# Designing a nanobody against a Thiothrix VapC toxin

The target is a type II toxin-antitoxin system VapC family toxin from Thiothrix.

Target sequence: MQHILVDTGAWYAYMDKDDPDHERVAEVLEAHYPLLLTTDFIADEALTLLRYRAGRNAAVRFGELLYSGTLCRLEYITKADQQKAWALFLKYSDHCFSFTDCTSFIVTQRLQIGTAIAIDSDFRAYGLHCLPVNP

Starting nanobody, numbered sequentially along the chain: QVQLQESGGGSVQAGGSLRLSCVASGSIFRIFAMDWYRQAPGKQRELVAGISRNGIENYGDFVKGRFTISRDNAKNTVYLQMDSLKPEDTAVYYCAARGRVDGIRVPVYWGHGTQVTVSS

Backbone model:
């Protein structure tokens, strides 16, 4: 079975019960357990965003669930992944892809992942099938 | 409330097999995603395998194809078939059912555990 990549915005919406995307994201995440996967670079972003926008308790809760394996598989970005991500970062100079996005794209290629759970359009612009489906 | 009871643990020699069962009882008005966890003495509890309501499976990296999770919804039972057992698989194995807490689906209901011991 193919894993599904979960991006920062989806984790944020899941962990913040009052987020307007919470219920849509929760439905998709729960439907695809146990195939969920994220990266340590995404985890870094998500922890940081939660700490500053949702509060320390939400960030700690996310970290405890993540590092215990309760939420998803945690895939670590390798040195080789970073080198390939840098090449992508340079190639897509007219996109607003972050370096973390580029590392995610490299992981999706390496693991043959075709679907992401993400809120913003960057993953869709790269060519991944994204959930939840936009209205 | 869901009550979970594991069975099938025991002692085997390295290379052997065991099949664990976990029967759910009590208030079963919702179909749950189910997990197996294990905890060895002095170590943290770790996910062994998970199975969705619809039978989609995943495994911890250490499993390396040796274990198989399955479910029989008619019997309210989840199984863990454990093959090619190694001494490092020695642990208490726990069944868990995932429920929603504060908008997040996490393991909420836990069995009491069943001991698996693998000798050299």
């Amino acid at each position: 079975m193919q894993h599904i990549l979960v991006d920062t915005g989806a984790w944020y919406a899941y962990m913040d019960k009052d987020d307007p995307d919470h219920e849509r994201v929760a439905e998709v995440l729960e439907a695809h357990y146990p195939l969920l996967l994220t990266t340590d670079f995404i985890a870094d972003e998500a922890l940081t965003l939660l700490r500053y926008r949702a509060g320390r308790n939400a960030a700690v809760r996310f970290g405890e669930l993540l590092y215990s394996g309760t939420l998803c598989r945690l895939e670590y970005i390798t040195k080789a992944d970073q080198q390939k991500a840098w090449a992508l970062f340079l190639k897509y100079s007219d996109h607003c892809f972050s370096f973390t996005d580029c590392t995610s794209f490299i992981v999706t290629q390496r693991l043959q992942i075709g679907t992401a759970i993400a809120i913003d359009s960057d993953f869709r612009a790269y060519g991944l099938h994204c959930l939840p489906v936009n209205p | 409330q869901v009550q979970l009871q594991e069975s099938g643990g025991g002692s085997v020699q390295a290379g052997g097999s065991l099949r664990l069962s976990c029967v759910a009882s009590g208030s079963i008005f919702r179909i749950f995603a189910m997990d197996w966890y294990r905890q060895a003495p002095g170590k943290q509890r770790e996910l062994v395998a998970g199975i969705s309501r619809n039978g989609i499976e995943n495994y911890g990296d250490f499993v390396k194809g040796r274990f198989t999770i399955s479910r029989d919804n008619a019997k309210n039972t989840v199984y863990l078939q454990m093959d090619s057992l190694k001494p490092e698989d020695t642990a208490v194995y726990y069944c868990a059912a995932r429920g929603r807490v504060d908008g997040i689906r996490v393991p909420v209901y836990w069995g009491h555990g069943t001991q698996v011991t693998v000798s050299s």

All structures and binding outcomes here are computed, and none has been measured.

## The loops facing target Tyr14, Tyr33 and Pro34

The first candidate changes glycine 50 and isoleucine 51 in the binder's CDR2 to phenylalanine. Here is the prediction: binding is sharply down. Gly50 grazes target Tyr33 and Pro34, while Ile51 has no lasting contact. The new rings may not fit, but without a reliable pose that is a guess.

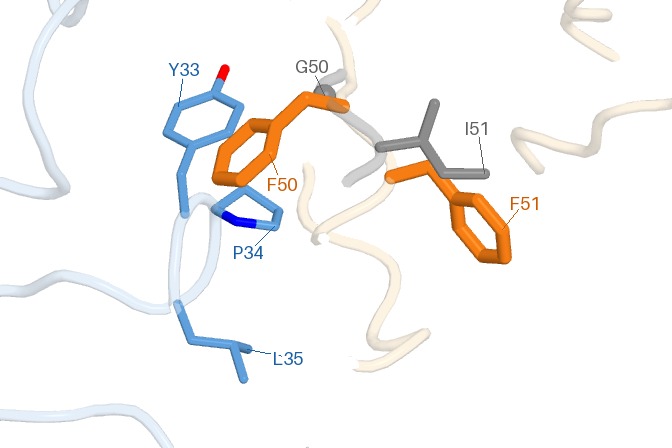
Phe50 and Phe51 overlaid on the parent's pose near target Tyr33, Pro34 and Leu35, with old side chains gray, new ones orange and target residues blue. The close-ups each come from a single predicted structure, whose polar contacts are dashed; a bond that most other predictions lack is treated as absent in the text.

With glycine 50 to leucine, arginine 98 to leucine and isoleucine 104 to phenylalanine, predicted affinity declines steeply, and no convincing complex forms. In CDR3, the parent's Arg98 hydrogen-bonds to target Tyr33 and the Thr70 backbone, and Ile104 rests on target Tyr14 and Met15. Leucine cannot make those bonds, though any of the changes could be responsible.

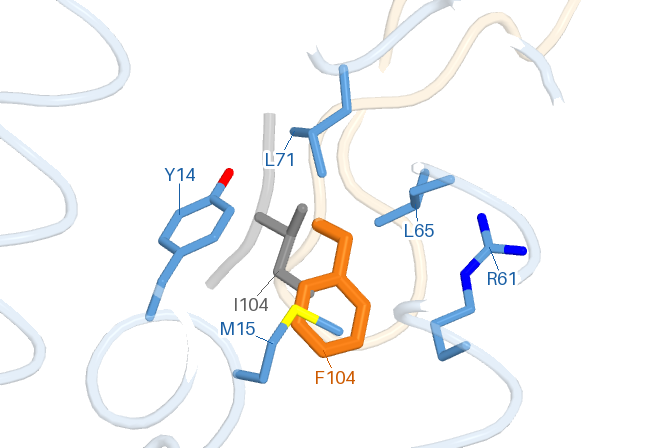
Isoleucine 104 to phenylalanine, with target Tyr14, Met15, Arg61 and Leu65.

Combining isoleucine 51 to threonine, isoleucine 56 to valine and arginine 105 to glutamate is strongly affinity-reducing in the model. Ile56 lies against target Met1, Pro34 and Leu35, and Arg105 forms a salt bridge with target Glu30. Reversing that charge plausibly causes repulsion, though the placement becomes too uncertain to check.

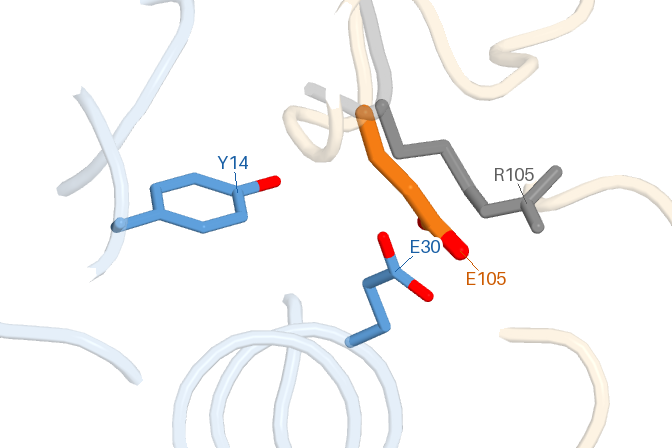
Arginine 105 to glutamate on the parent's pose, with target Tyr14 and Glu30.

For aspartate 35 to asparagine with valine 106 to threonine, the computed call is much weaker binding, with no dependable pose. CDR1's Asp35 hydrogen-bonds to target Tyr33, and Val106 sits against target Leu65 and Thr70. Shapes change little, so the lost charge or the hydroxyl beside a leucine may matter.

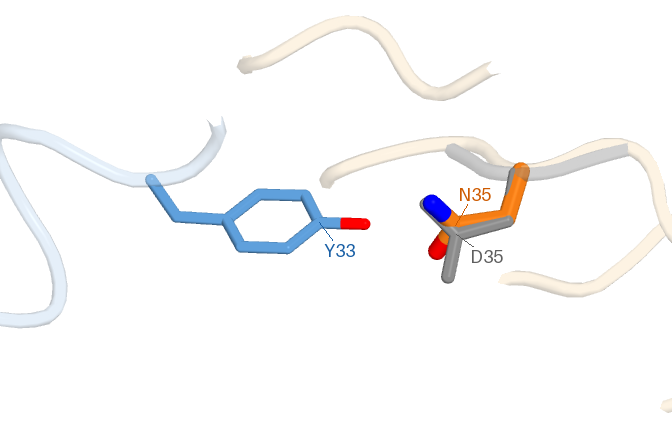
Aspartate 35 to asparagine on the parent's pose, beside target Tyr33.

For valine 106 to leucine alone, expected affinity falls sharply and the binder finds no clear placement. Both residues are hydrophobic, so leucine's shape may suit the surface at target Leu65 and Thr70 poorly.

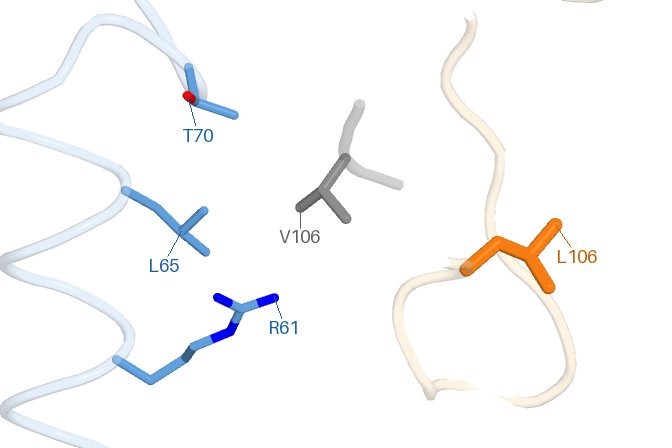
Valine 106 to leucine on the parent's pose, with target Arg61, Leu65 and Thr70.

## CDR2 and its neighbours along target Ala31 to Leu35

Asparagine 58 to glycine is predicted to be strongly affinity-enhancing. Asn58 packs against target Pro34 and hydrogen-bonds to its backbone. Glycine only brushes it, and binder Ile56 also loses target Met1. These losses don't explain the gain, though glycine might relieve strain. This candidate becomes the parent.

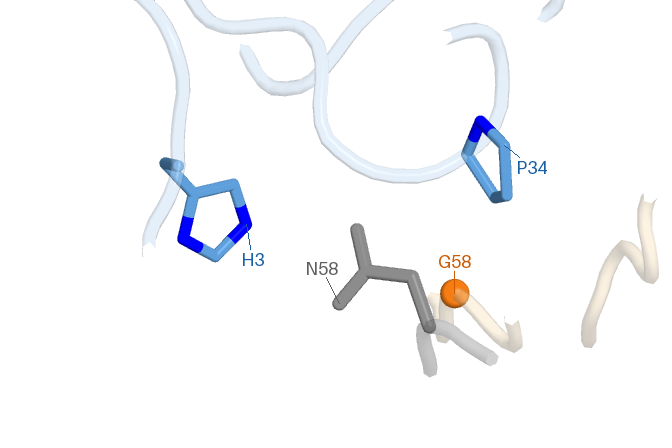
Asparagine 58 to glycine, with target His3 and Pro34.

Here is the prediction for serine 52 to aspartate with isoleucine 56 to valine: binding is far weaker, without a credible pose. Ser52 skims target Pro34, and Ile56 covers Pro34 and Leu35. A charge may be unwelcome beside this nonpolar patch, but the changes aren't separated.

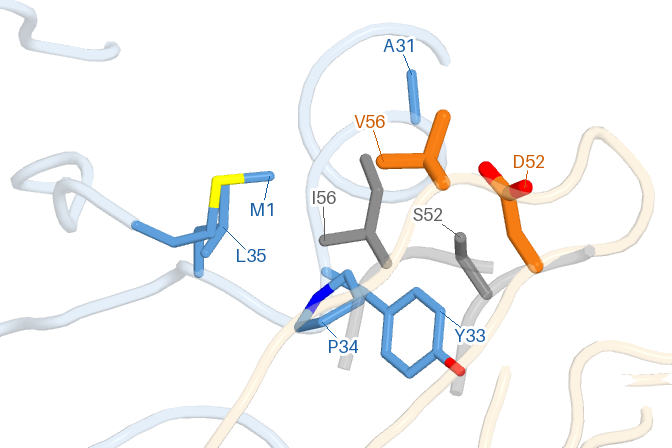
Asp52 and Val56, with target Ala31, Tyr33, Pro34 and Leu35.

For aspartate 35 to phenylalanine, isoleucine 56 to valine and valine 108 to isoleucine, predicted affinity improves. The pose shifts. Phe35 gives up the hydrogen bond to target Tyr33, Val56 trades target Pro34 for His32 while keeping Leu35, and the longer Ile108 reaches target Thr70.

Elsewhere, binder Tyr37 meets Thr70 and Ser52 bonds to the target's Ala31 backbone, while Arg98 loses its original hydrogen bonds and Ile104 leaves target Tyr14. The credit belongs to the set, which carries forward.

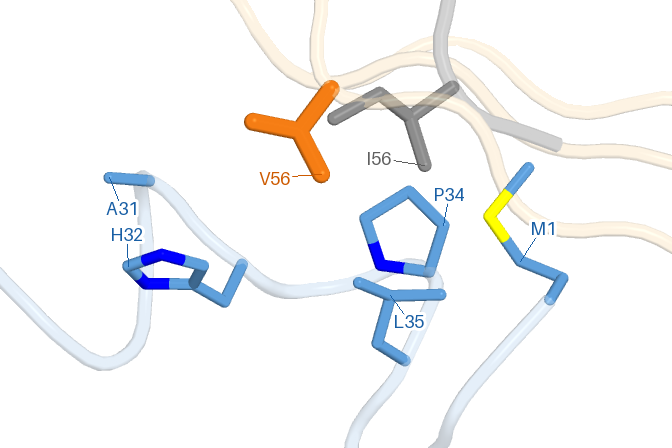
Isoleucine 56 to valine, with target Ala31, His32, Pro34 and Leu35.

## CDR3 at target Arg61, Leu65 and Thr70, and the CDR2 flank

Together, asparagine 54 to serine, aspartate 102 to arginine and valine 106 to leucine are heavily affinity-reducing in the model, leaving no reliable pose. Asn54 touches target Ala31, Asp102 has no stable partner, and Val106 contacts target Leu65. Leu106 is a suspect, given its earlier result.

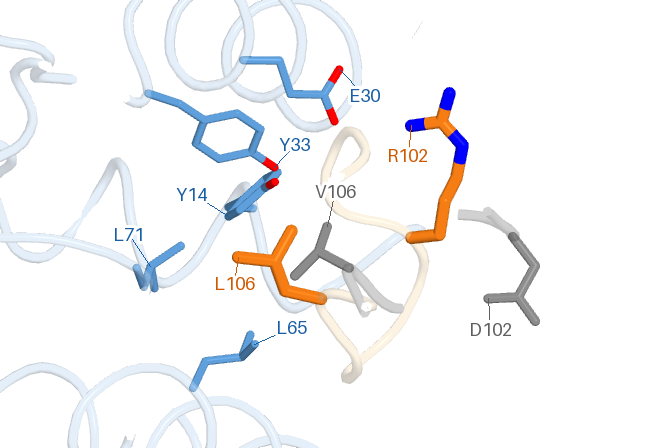
Arg102 and Leu106 on the parent's pose, with target Tyr14, Glu30, Tyr33 and Leu65.

The call for proline 107 to valine is a large predicted drop in binding. Pro107 has no persistent contact in this parent, and valine just grazes target Arg61. Binder Val106 gains target Tyr14 and a backbone bond to Arg61, Arg100 bonds to target His22, and Ile104 loses Arg61. The contacts don't account for the drop, but proline may hold the loop in shape.

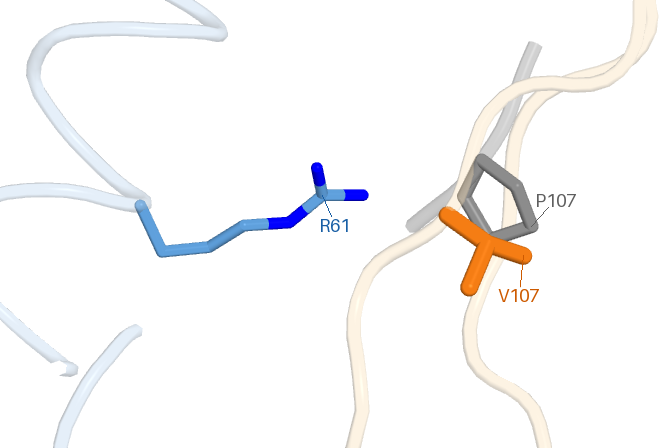
Proline 107 to valine, beside target Arg61.

For asparagine 54 to serine with valine 106 to leucine, modelled affinity declines steeply. The parent's contacts at target Ala31 and Leu65 again give way to an uncertain pose, so Arg102 isn't needed for that loss.

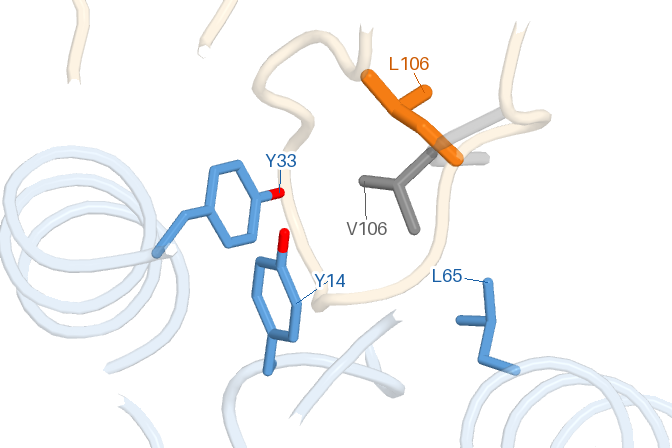
Valine 106 to leucine on the parent's pose, with target Tyr14, Tyr33 and Leu65.

Glutamate 57 to isoleucine is predicted to be roughly affinity-neutral. Glu57 skims target Met1, Pro34 and Leu35, whereas isoleucine packs against Met1. That peripheral hydrophobic contact apparently adds little, and the parent stays.

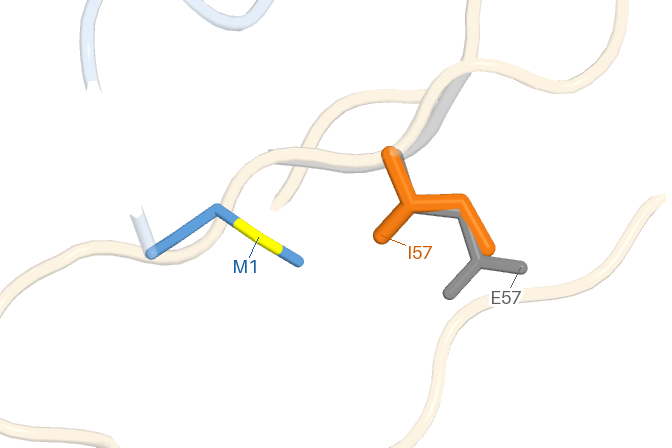
Glutamate 57 to isoleucine, beside target Met1.

Here is the computed result for arginine 98 to glycine: binding is sharply down, with no trustworthy pose. Arg98 lies against target Tyr33 and Thr70 and hydrogen-bonds to the latter. Glycine removes both the packing and the side-chain donor, and may also loosen CDR3.

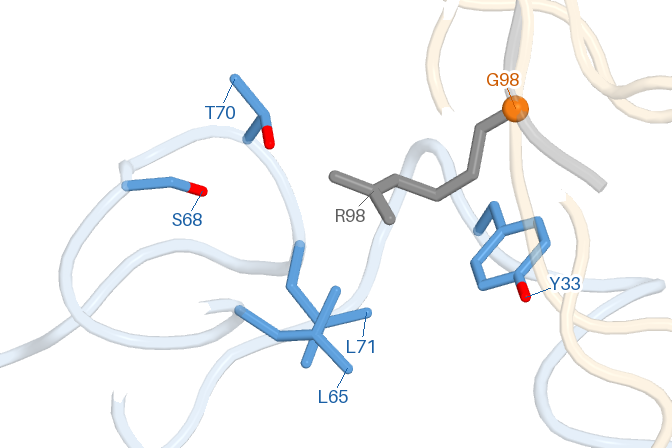
Arginine 98 to glycine on the parent's pose, with target Tyr33, Leu65, Thr70 and Leu71.

With glutamate 57 to isoleucine, valine 106 to glutamate and isoleucine 108 to valine, expected affinity falls a long way. Ile57 makes only glancing contact. Glu106 keeps target Leu65 and forms a salt bridge with target Arg61, but binder Ile104 loses Arg61 and Lys17, and Val108 nearly lets go of target Thr70. The bridge, even with small gains at binder Phe35 and Arg98, seems not to repay the lost packing.

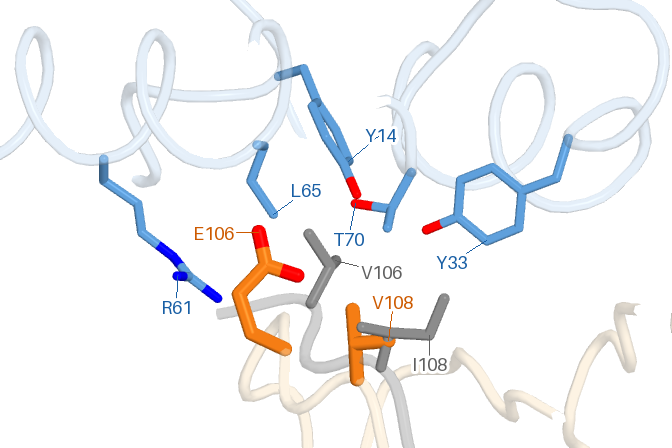
Glu106 and Val108, with target Tyr14, Arg61, Leu65 and Thr70.

Isoleucine 104 to phenylalanine with valine 106 to tyrosine is affinity-enhancing in the model. Phe104 keeps target Lys17 and Arg61, releases Met15 and adds a backbone hydrogen bond to Arg61. Tyr106 keeps target Leu65, covers Tyr14 and Met15, and hydrogen-bonds to the Tyr14 backbone. A flat ring with a polar tip seems to suit this site, though neither change is tested alone. Both carry forward.

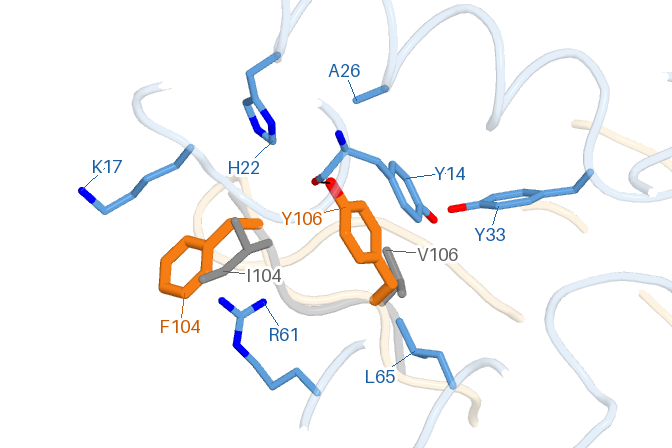
Phe104 and Tyr106, with target Tyr14, Lys17, Arg61 and Leu65.

For glutamate 57 to isoleucine, arginine 105 to proline and tyrosine 106 to leucine, the prediction is weaker binding. Ile57 remains marginal. Pro105 reaches target Tyr14 and Met15, where Arg105 had no lasting contact in this parent. However, Leu106 loses the tyrosine's hydrogen bond and only brushes target Leu65, and Phe104 loses target Arg61. Those losses probably outweigh the proline's packing.

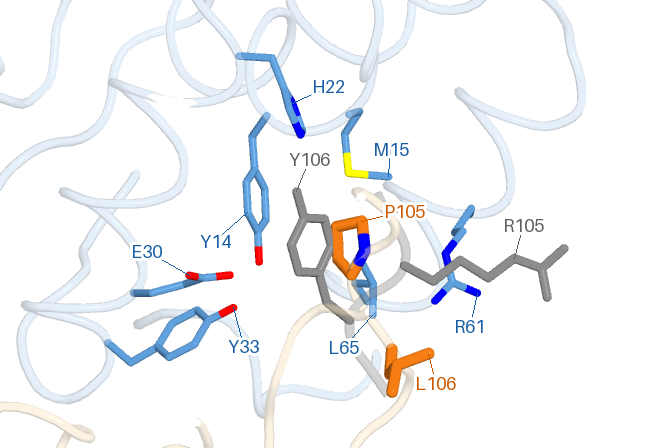
Pro105 and Leu106, with target Tyr14, Met15, Arg61 and Leu65.

## The overall interface

The best design carries Phe35, Val56, Gly58, Phe104, Tyr106 and Ile108. It is predicted to bind far better than the start, with a confidently modelled interface.

Final sequence: QVQLQESGGGSVQAGGSLRLSCVASGSIFRIFAMFWYRQAPGKQRELVAGISRNGVEGYGDFVKGRFTISRDNAKNTVYLQMDSLKPEDTAVYYCAARGRVDGFRYPIYWGHGTQVTVSS

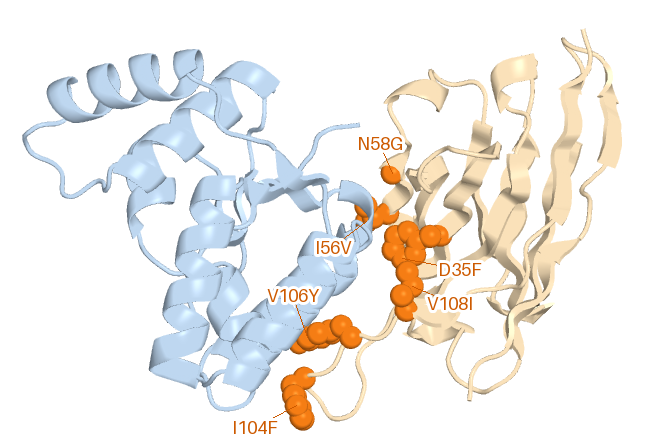
The final complex, with the target pale blue, the binder pale orange and the changed side chains as orange spheres.

The predictions favor a binder whose CDR3 carries most of the interface. It pairs aromatic residues: Phe104 against target Lys17 and Arg61, and Tyr106 across target Tyr14, Met15 and Leu65. The long, hydrogen-bonding Arg98 spans target Tyr33 and Thr70, with binder Ile108, Tyr37 and Trp110 also enclosing Thr70. Positive charge suits the acidic patch, where binder Arg100 meets target Glu23 and Glu30, and Arg53 also meets Glu30.

Along target Ala31 to Leu35, the favored CDR2 is compact: Ser52 for a hydrogen bond, Val56 for hydrophobic packing and glycine at 58. The models argue against leucine at 106, stripping Arg98, replacing Pro107 with valine and, less certainly, enlarging Gly50 or trading packing for a salt bridge.